# Editing an antibody against an HPr domain

An isoleucine on one helix of the target lay where the antibody's VH and VL chains met, touched by both. The target was an HPr domain-containing protein from unclassified Candidatus Omnitrophota, possibly just one domain of it. No affinity experiment stands behind this account: the structures and outcomes are all computed predictions.

Target sequence: MDKVEQEIVVNNIHGLHARPAALFVQIANKFDSAVQLEKDGDIVDGKSIIAVLSLGVTKGTRIKLMLEGDDANEAFMELRKFLEENNA

Starting Fv: VH: EVQLVQSGAEVKKPGSSVKVSCKASGYTTESKADSWVRQAPGQGLEWMGEILPFAGITYYAQKFQGRVTITADESTSTAYMELSSLRSEDTAVYYCARLIFDGTTNGAYWGQGTLVTVSS VL: NFMLTQPHSVSESPGKTVTISCTRSSGRIVGSLLQWYQQRPGSAPTTVIYRGTSRPSGVPDRFSGSIDSSSNSASLTISGLKTEDEADYYCQSYDSSLNARVFGGGTKLTVL

Modelled complex:
């Protein structure tokens, strides 16, 4: 069981609302690992679009990406890439 | 400043279906969820389900799975909730509620409610 | 799944302070998108607290919300009670595993 936990600065111009939130959740759901996001002490399920939307993540927000499972390293690489890409 | 206006009260017979509409006006955004909540006479609030139109996702409370259908028509800014196989226990006020997630407004906005009476 | 437990009723005099509790039976209330709604008789609910502690625009600052992780509970506090605060109050939490919202049973506040 692997664990990955790292702070990431979100670089998507739309943060994690609407389409970016939906895409994040789609990527997260490809993996068996548990996916969590933390912002300002609030920890939410990264596989739930409502939970991700409710964090209120904008461009430049510092969040913690937390993963646990056998495919956690693979999930981390894809989710980190998504969060750090600047998609206009 | 979102306003939600629901369709009018309905009287239904057991075994039939009802479809309640909820038209939104004012501030608009894709980043939203429209929930349906009911309240039987003298009872508390009960969540039925919600739709996120931008994602093509609909969630239902387990109790209502198979009897409720929630849809949205974004061209008219209207959400719908249809409840089938009605029984007397379904007599309630049905509310729509919108949550907005784009950072410009916060909290839920509620419709005025629609009384559905299922008479035997 | 979980339950949210609220007292059935509370009462207090005008000008005083009341606190309404909301305890989550399983899973953590922290980060569960905790909301508080006010419902006056004959009216639709309105939001008075979102995300556990935040007030929407137009809600008086005498309404405040708090989260206590050790007791797994939320509280709605209303100071300087007014007769127009007499209403039913509901907490609501989110279950991310079921993608479902759960309401508490509601609390009737009487202002004597």
């Amino acid at each position: 069981m692997d664990k990955v936990e790292q702070e990431i600065v979100v670089n998507n111009i739309h943060g994690l609302h609407a389409r970016p939130a939906a895409l994040f959740v789609q990527i997260a759901n490809k993996f068996d690992s548990a996916v969590q996001l933390e912002k300002d002490g609030d920890i939410v399920d990264g596989k739930s679009i409502i939970a991700v939307l409710s964090l209120g993540v904008t461009k430049g927000t510092r969040i913690k990406l937390m993963l646990e499972g056998d495919d956690a390293n693979e999930a981390f690489m894809e989710l980190r890439k998504f969060l750090e890409e600047n998609n206009a | 400043e979102v306003q939600l206006v629901q369709s009018g009260a309905e009287v239904k017979k057991p075994g039939s279906s009802v479809k309640v509409s909820c038209k939104a006006s004012g501030y608009t955004t894709e980043s939203k969820a429209d929930s349906w909540v009911r309240q039987a006479p003298g009872q508390g609030l009960e969540w039925m389900g919600e739709i996120l139109p931008f994602a093509g996702i609909t969630y239902y409370a387990q109790k209502f799975q198979g009897r409720v259908t929630i849809t949205a028509d974004e061209s008219t800014s209207t959400a719908y909730m249809e409840l089938s196989s009605l029984r007397s226990e379904d007599t309630a006020v049905y509310y729509c509620a919108r949550l907005i997630f784009d950072g410009t407004t916060n909290g839920a906005y509620w419709g005025q409610g629609t009384l559905v009476t299922v008479s035997s | 799944n979980f339950m949210l437990t609220q007292p059935h009723s509370v009462s207090e005099s005008p000008g005083k302070t009341v606190t309404i509790s909301c305890t989550r039976s399983s899973g953590r209330i922290v980060g569960s998108l905790l909301q508080w709604y006010q419902q006056r008789p004959g009216s639709a609910p309105t939001t008075v607290i979102y995300r556990g502690t935040s007030r929407p625009s137009g809600v008086p600052d005498r309404f405040s919300g708090s989260i206590d992780s050790s007791s797994n509970s939320a509280s709605l506090t209303i100071s300087g009670l007014k007769t127009e605060d007499e209403a039913d109050y509901y907490c609501q939490s989110y279950d991310s595993s079921l993608n479902a919202r759960v309401f508490g049973g509601g609390t009737k506040l009487t202002v004597l």

Numbering runs sequentially along each chain, without an antibody scheme. Binder residues carry VH or VL, and all others belong to the target. In each round a script edited the incumbent, the best design so far, and only edits that beat it were kept.

## The helical face and its rim

Round 1 combined VH F54V with VL Y94A. The phenylalanine had rested against A18, I49 and L53, while the tyrosine had touched I50 and hydrogen-bonded to S48. The result was a large predicted loss. The antibody could no longer be placed reliably, perhaps because the smaller side chains left hydrophobic surface uncovered, though neither edit could be blamed alone.

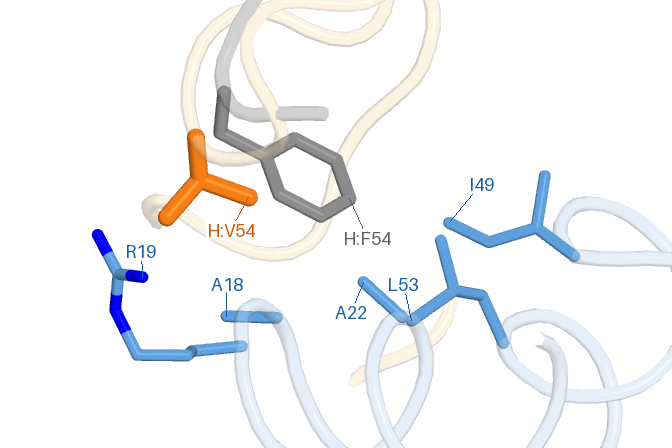
VH F54V near A18, I49 and L53, with the old side chain gray, the new one orange and target residues blue. These views use one predicted model apiece and draw its polar contacts as dashes; the description keeps to bonds found in a majority of the models.

Round 2 made VH E30D, at a salt bridge to R19, and VH F101I, at a ring lying across I50, L53 and S54. A predicted loss followed. The shorter acid merely grazed A18, and the isoleucine kept L53 and S54 but missed I50. Either missing contact could have contributed.

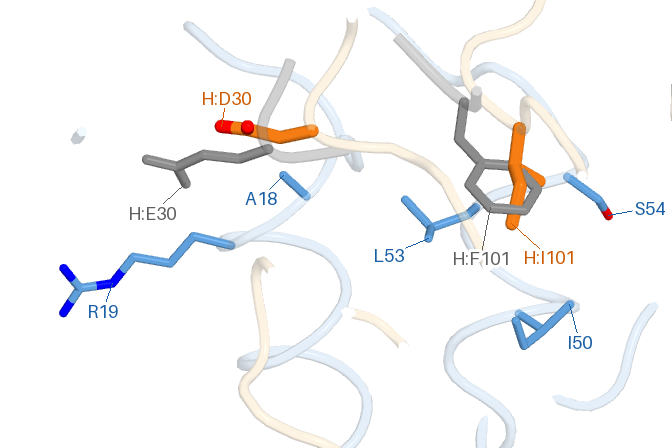
VH F101I and VH E30D with A18, R19, I50, L53 and S54.

In round 3, VH E30D again altered the partner of R19, now alongside VH S31N, whose serine had touched A18 and hydrogen-bonded to its backbone. The prediction was essentially unchanged. The asparagine kept those contacts and added packing and a hydrogen bond with H17. Either this offset the lost salt bridge, or the bridge mattered little.

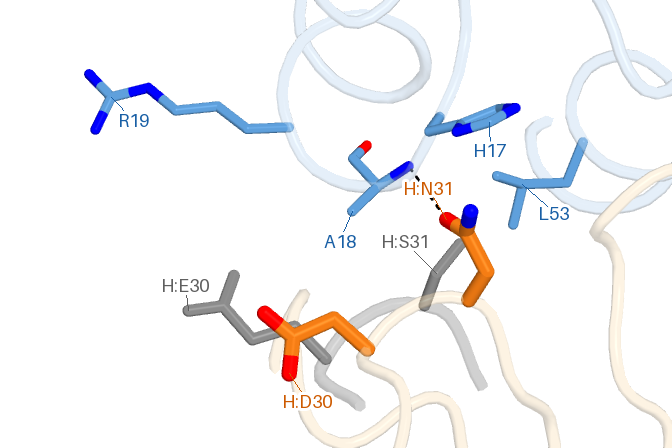
VH S31N and VH E30D beside H17, A18 and R19.

Round 4 paired VH F101Q with VL L33Y. Both old residues had contacted I50 and S54, and the phenylalanine also L53. The pair brought a large predicted loss and no dependable model of the complex. A polar amide may have suited the hydrophobic surface poorly, or the bulky tyrosine may have crowded it.

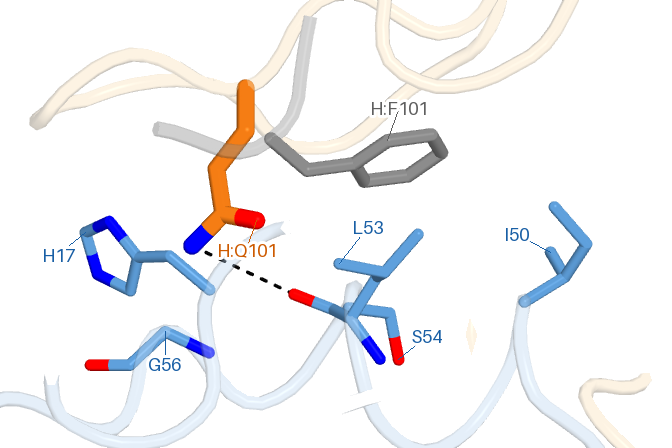
VH F101Q near I50, L53 and S54.

Round 5 introduced VH L52M, where leucine met I49 and I50, and VL N99L, where asparagine hydrogen-bonded to S48. This was a predicted loss. Methionine still reached both isoleucines, while the new leucine touched S48 but could not bond to it. The cost may have come from that bond or from methionine's greater flexibility.

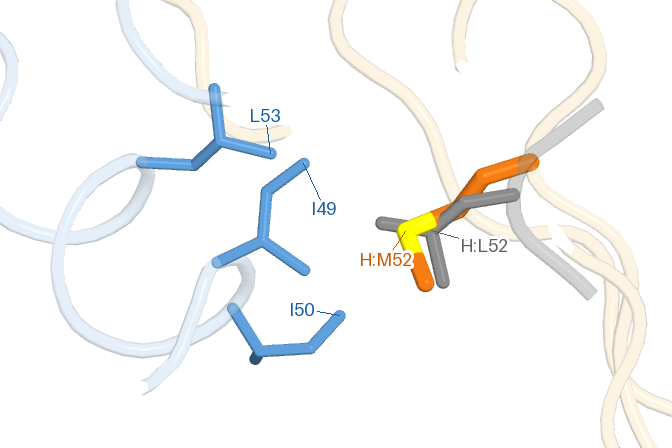
VH L52M with I49, I50 and L53.

The single edit of round 6, VL L33R, replaced the leucine against I50 and S54. It produced a predicted loss, although arginine formed a salt bridge with D42 and a hydrogen bond with S54. The I50 contact was gone, and the new polar bonds probably did not repay the cost of stripping water from a charged group.

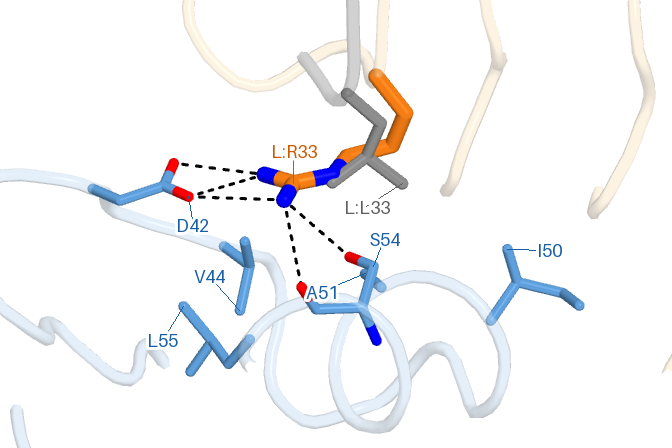
VL L33R among D42, I50, A51 and S54.

Round 7 made VH S31M at the serine bonded to the A18 backbone, and VH F101D at the ring over I50, L53 and S54. A predicted loss left the starting design as incumbent. Methionine found no lasting contact, and aspartate only brushed H17 and L53. The VH E30 salt bridge and VL N99 hydrogen bond also vanished. A charge facing hydrophobic surface was a plausible cause, though not an isolated one.

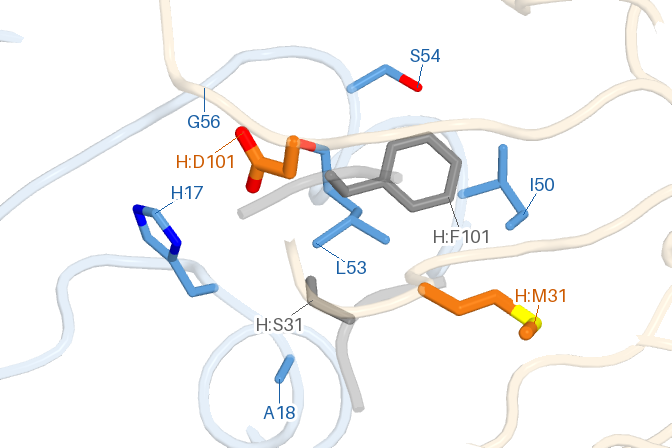
VH F101D and VH S31M with H17, A18, I50 and L53.

## Loop positions around the contact patch

Round 8 changed two CDR-H3 residues with no stable hold on the target, through VH T105K and VH N106S. Together they gave a predicted gain and entered the incumbent. Neither new residue engaged the target, and VL L33 lost its packing against I50, so the contacts did not explain the improvement.

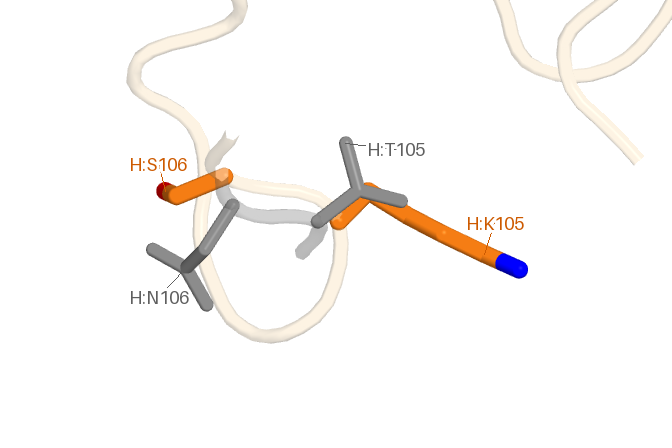
VH T105K and VH N106S, with no target residue close enough to be drawn.

In round 9, VH Y59M replaced a tyrosine that by then only grazed I49. The predicted loss was large. Methionine brushed I50 instead, and several VL contacts appeared, including a hydrogen bond from VL S96 to D45. These changes offered no clear explanation, but the ring may have supported the neighbouring loops.

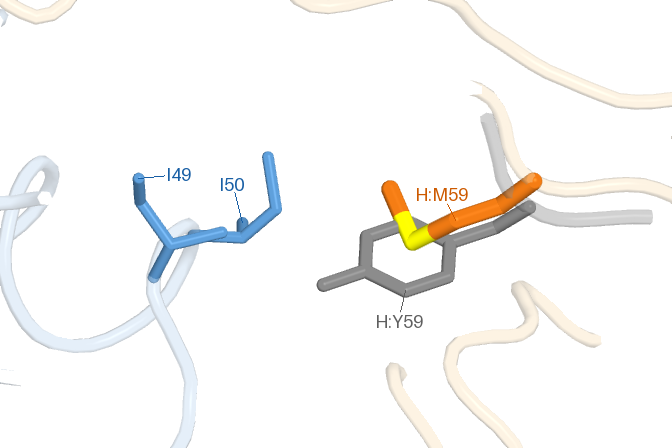
VH Y59M beside I49 and I50.

Round 10 made VL S32P at a CDR-L1 serine without a steady target contact. A large predicted gain made this the new incumbent. Proline settled against D42 and S54, VL L33 reached A51, and VL R51 gained a hydrogen bond to the L53 backbone while no longer lying near the like-charged K39. VH S31 lost its backbone bond, and VH F101 its S54 contact. Because proline restricts the backbone, it may have held the loop in a better-fitting shape while adding packing of its own.

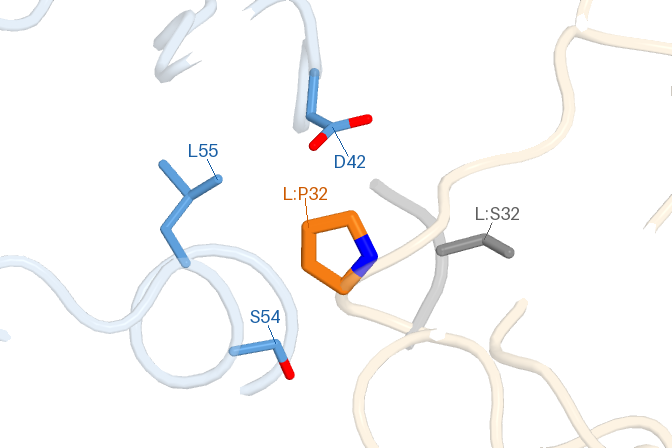
VL S32P near D42, S54 and L55, with the old binder laid onto the new pose.

## The VL side, along the strand and S48

Round 11 tested VL S96D, where serine lay against D45. The prediction barely moved, and the serine stayed. Aspartate hydrogen-bonded to S48, and bonds appeared from VH S31 and VL R28 to the backbones of A18 and I43. Repulsion from nearby D45 may have cancelled these additions.

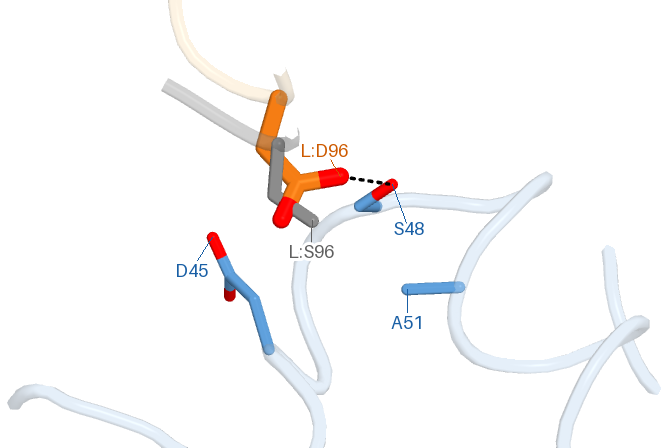
VL S96D with D45, S48 and A51.

Round 12 joined VL R28N, at an arginine skimming I43, with VL L33K, at the leucine now against A51 and S54. The outcome was a large predicted loss. Asparagine made no lasting contact, and lysine kept only A51. As in round 6, a charge may have been unwelcome in place of this leucine, although the other edit could have contributed.

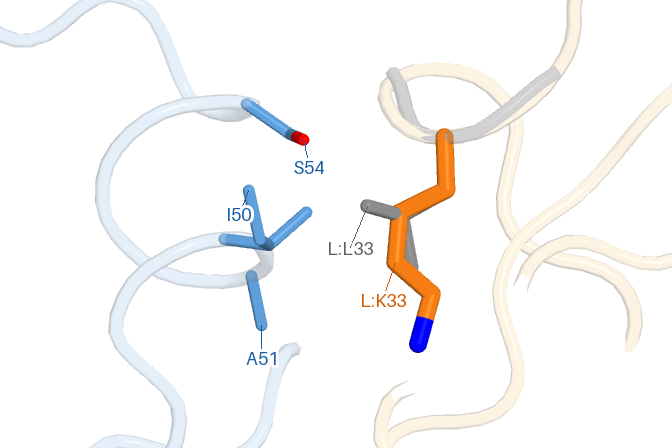
VL L33K near I50, A51 and S54.

In round 13, VL N99F replaced an asparagine that now only brushed S48. Neither a gain nor a loss was predicted, so the incumbent stood. The ring lay against S48, whose small polar side chain probably offered little hydrophobic surface to bury.

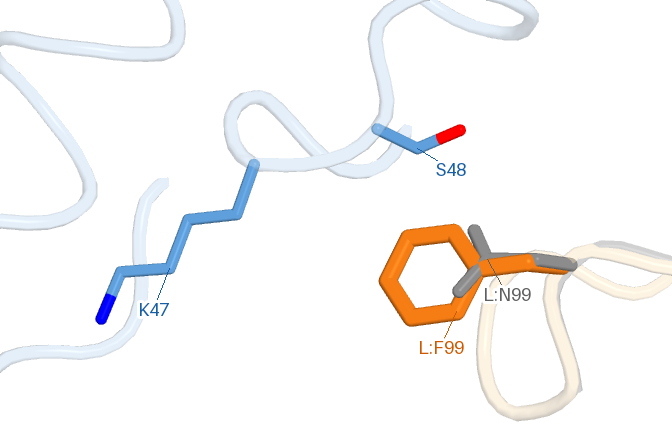
VL N99F beside K47 and S48.

## Around I49 and I50

Round 14 combined VH F54E, at the ring spanning A18, I49 and L53, with VH Y59I, at the tyrosine grazing I49. A large predicted loss resulted. Glutamate only skimmed A18 and R19, and isoleucine only I49. VH S31 and VH L52 lost packing, while VL R51 gave up its L53 bond and again lay near K39. Removing both rings apparently unsettled the wider interface.

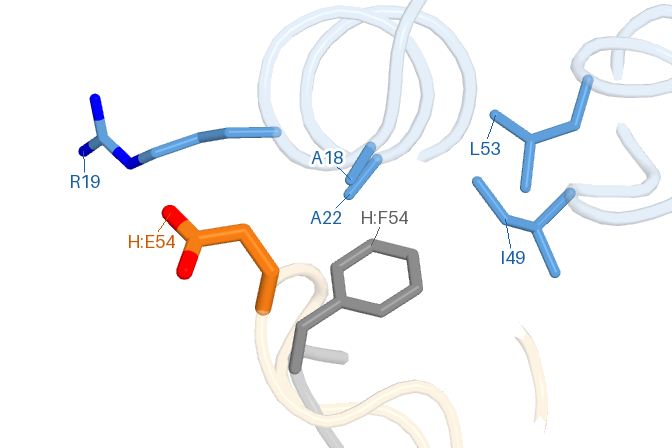
VH F54E with A18, R19, I49 and L53.

Round 15 paired VH S106P, which replaced a serine lacking steady contact, with VL R101W, which replaced an arginine lightly touching I50. The prediction stayed level, and neither edit was kept. Proline remained off the target, while tryptophan and VH E50 pressed against I50. VH S31 and VH F101 recovered earlier contacts, but VL R51 lost its L53 bond, suggesting an even trade.

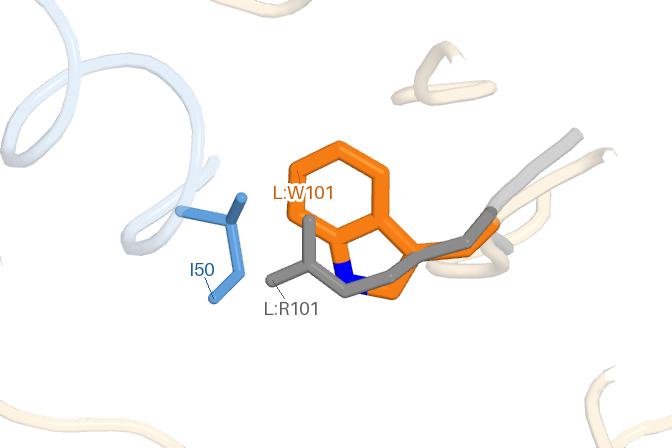
VL R101W beside I50.

Round 16 made VH L52I at the leucine against I49 and I50. No appreciable change was predicted, and the leucine stayed. Isoleucine held only I50, which perhaps sufficed because VH F54 and VH I57 also covered I49.

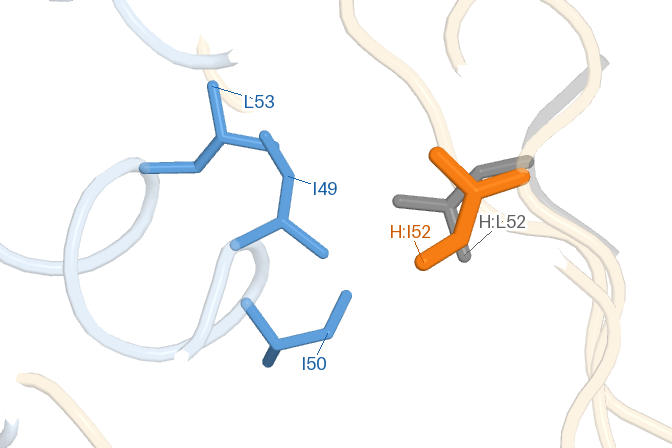
VH L52I near I49, I50 and L53.

Round 17 edited two tyrosines: VH Y59F at the one grazing I49, and VL Y94R at the one resting on I50. They yielded a large predicted loss. Phenylalanine packed against I49 and arginine against I50, while VL N99 regained its S48 bond and VL R51 lost its L53 bond. A charge beside I50 may have been costly, but the missing hydroxyl of VH Y59 could not be excluded.

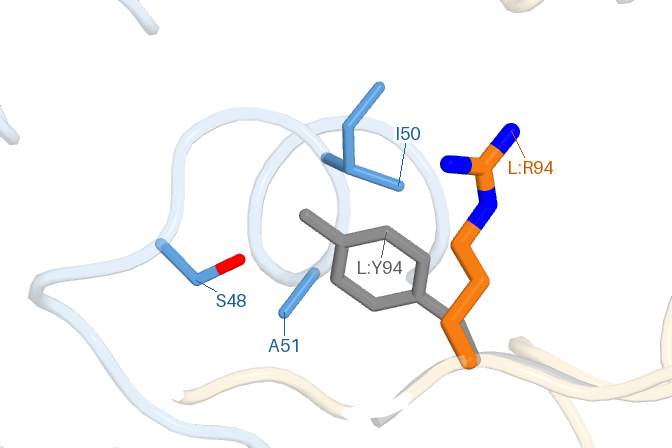
VL Y94R with S48, I50 and A51.

## The whole interface

The best design was the incumbent from round 10, carrying VH T105K, VH N106S and VL S32P. It showed a large predicted gain over the start, with a confidently modelled interface.

Final Fv: VH: EVQLVQSGAEVKKPGSSVKVSCKASGYTTESKADSWVRQAPGQGLEWMGEILPFAGITYYAQKFQGRVTITADESTSTAYMELSSLRSEDTAVYYCARLIFDGTKSGAYWGQGTLVTVSS VL: NFMLTQPHSVSESPGKTVTISCTRSSGRIVGPLLQWYQQRPGSAPTTVIYRGTSRPSGVPDRFSGSIDSSSNSASLTISGLKTEDEADYYCQSYDSSLNARVFGGGTKLTVL

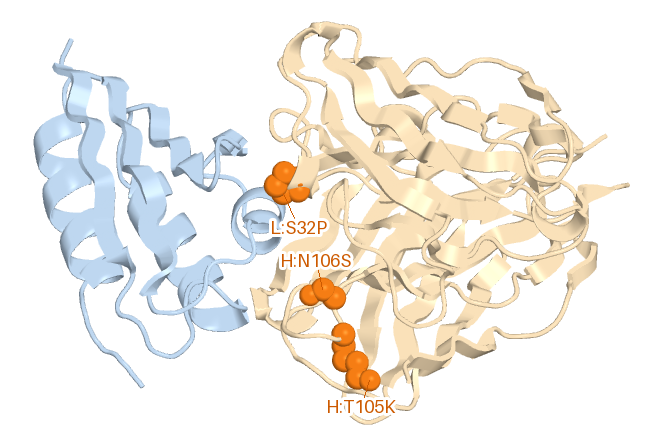
The final complex, with the target pale blue, the binder pale orange and side chains that differ from the start as orange spheres.

The predictions favored hydrophobic cover over A18, I49, I50 and L53, supplied by rings at VH F54, VH F101 and VL Y94 and aliphatic side chains at VH L52 and VH I57. Those rings were replaced only in paired edits, so their individual importance remained an inference. Near D42, A51 and S54, the favored arrangement was VL P32 beside VL L33, with VL R51 bonding to the backbones of L53 and S54. The predictions also favored keeping VH Y59 and the pair VH K105 and VH S106, despite little or no direct contact.

The edits to avoid, on this evidence, were those that shrank the central rings, made them polar or charged, or put a positive charge at VL L33. Extra contacts at H17 or S48 came with no predicted gain.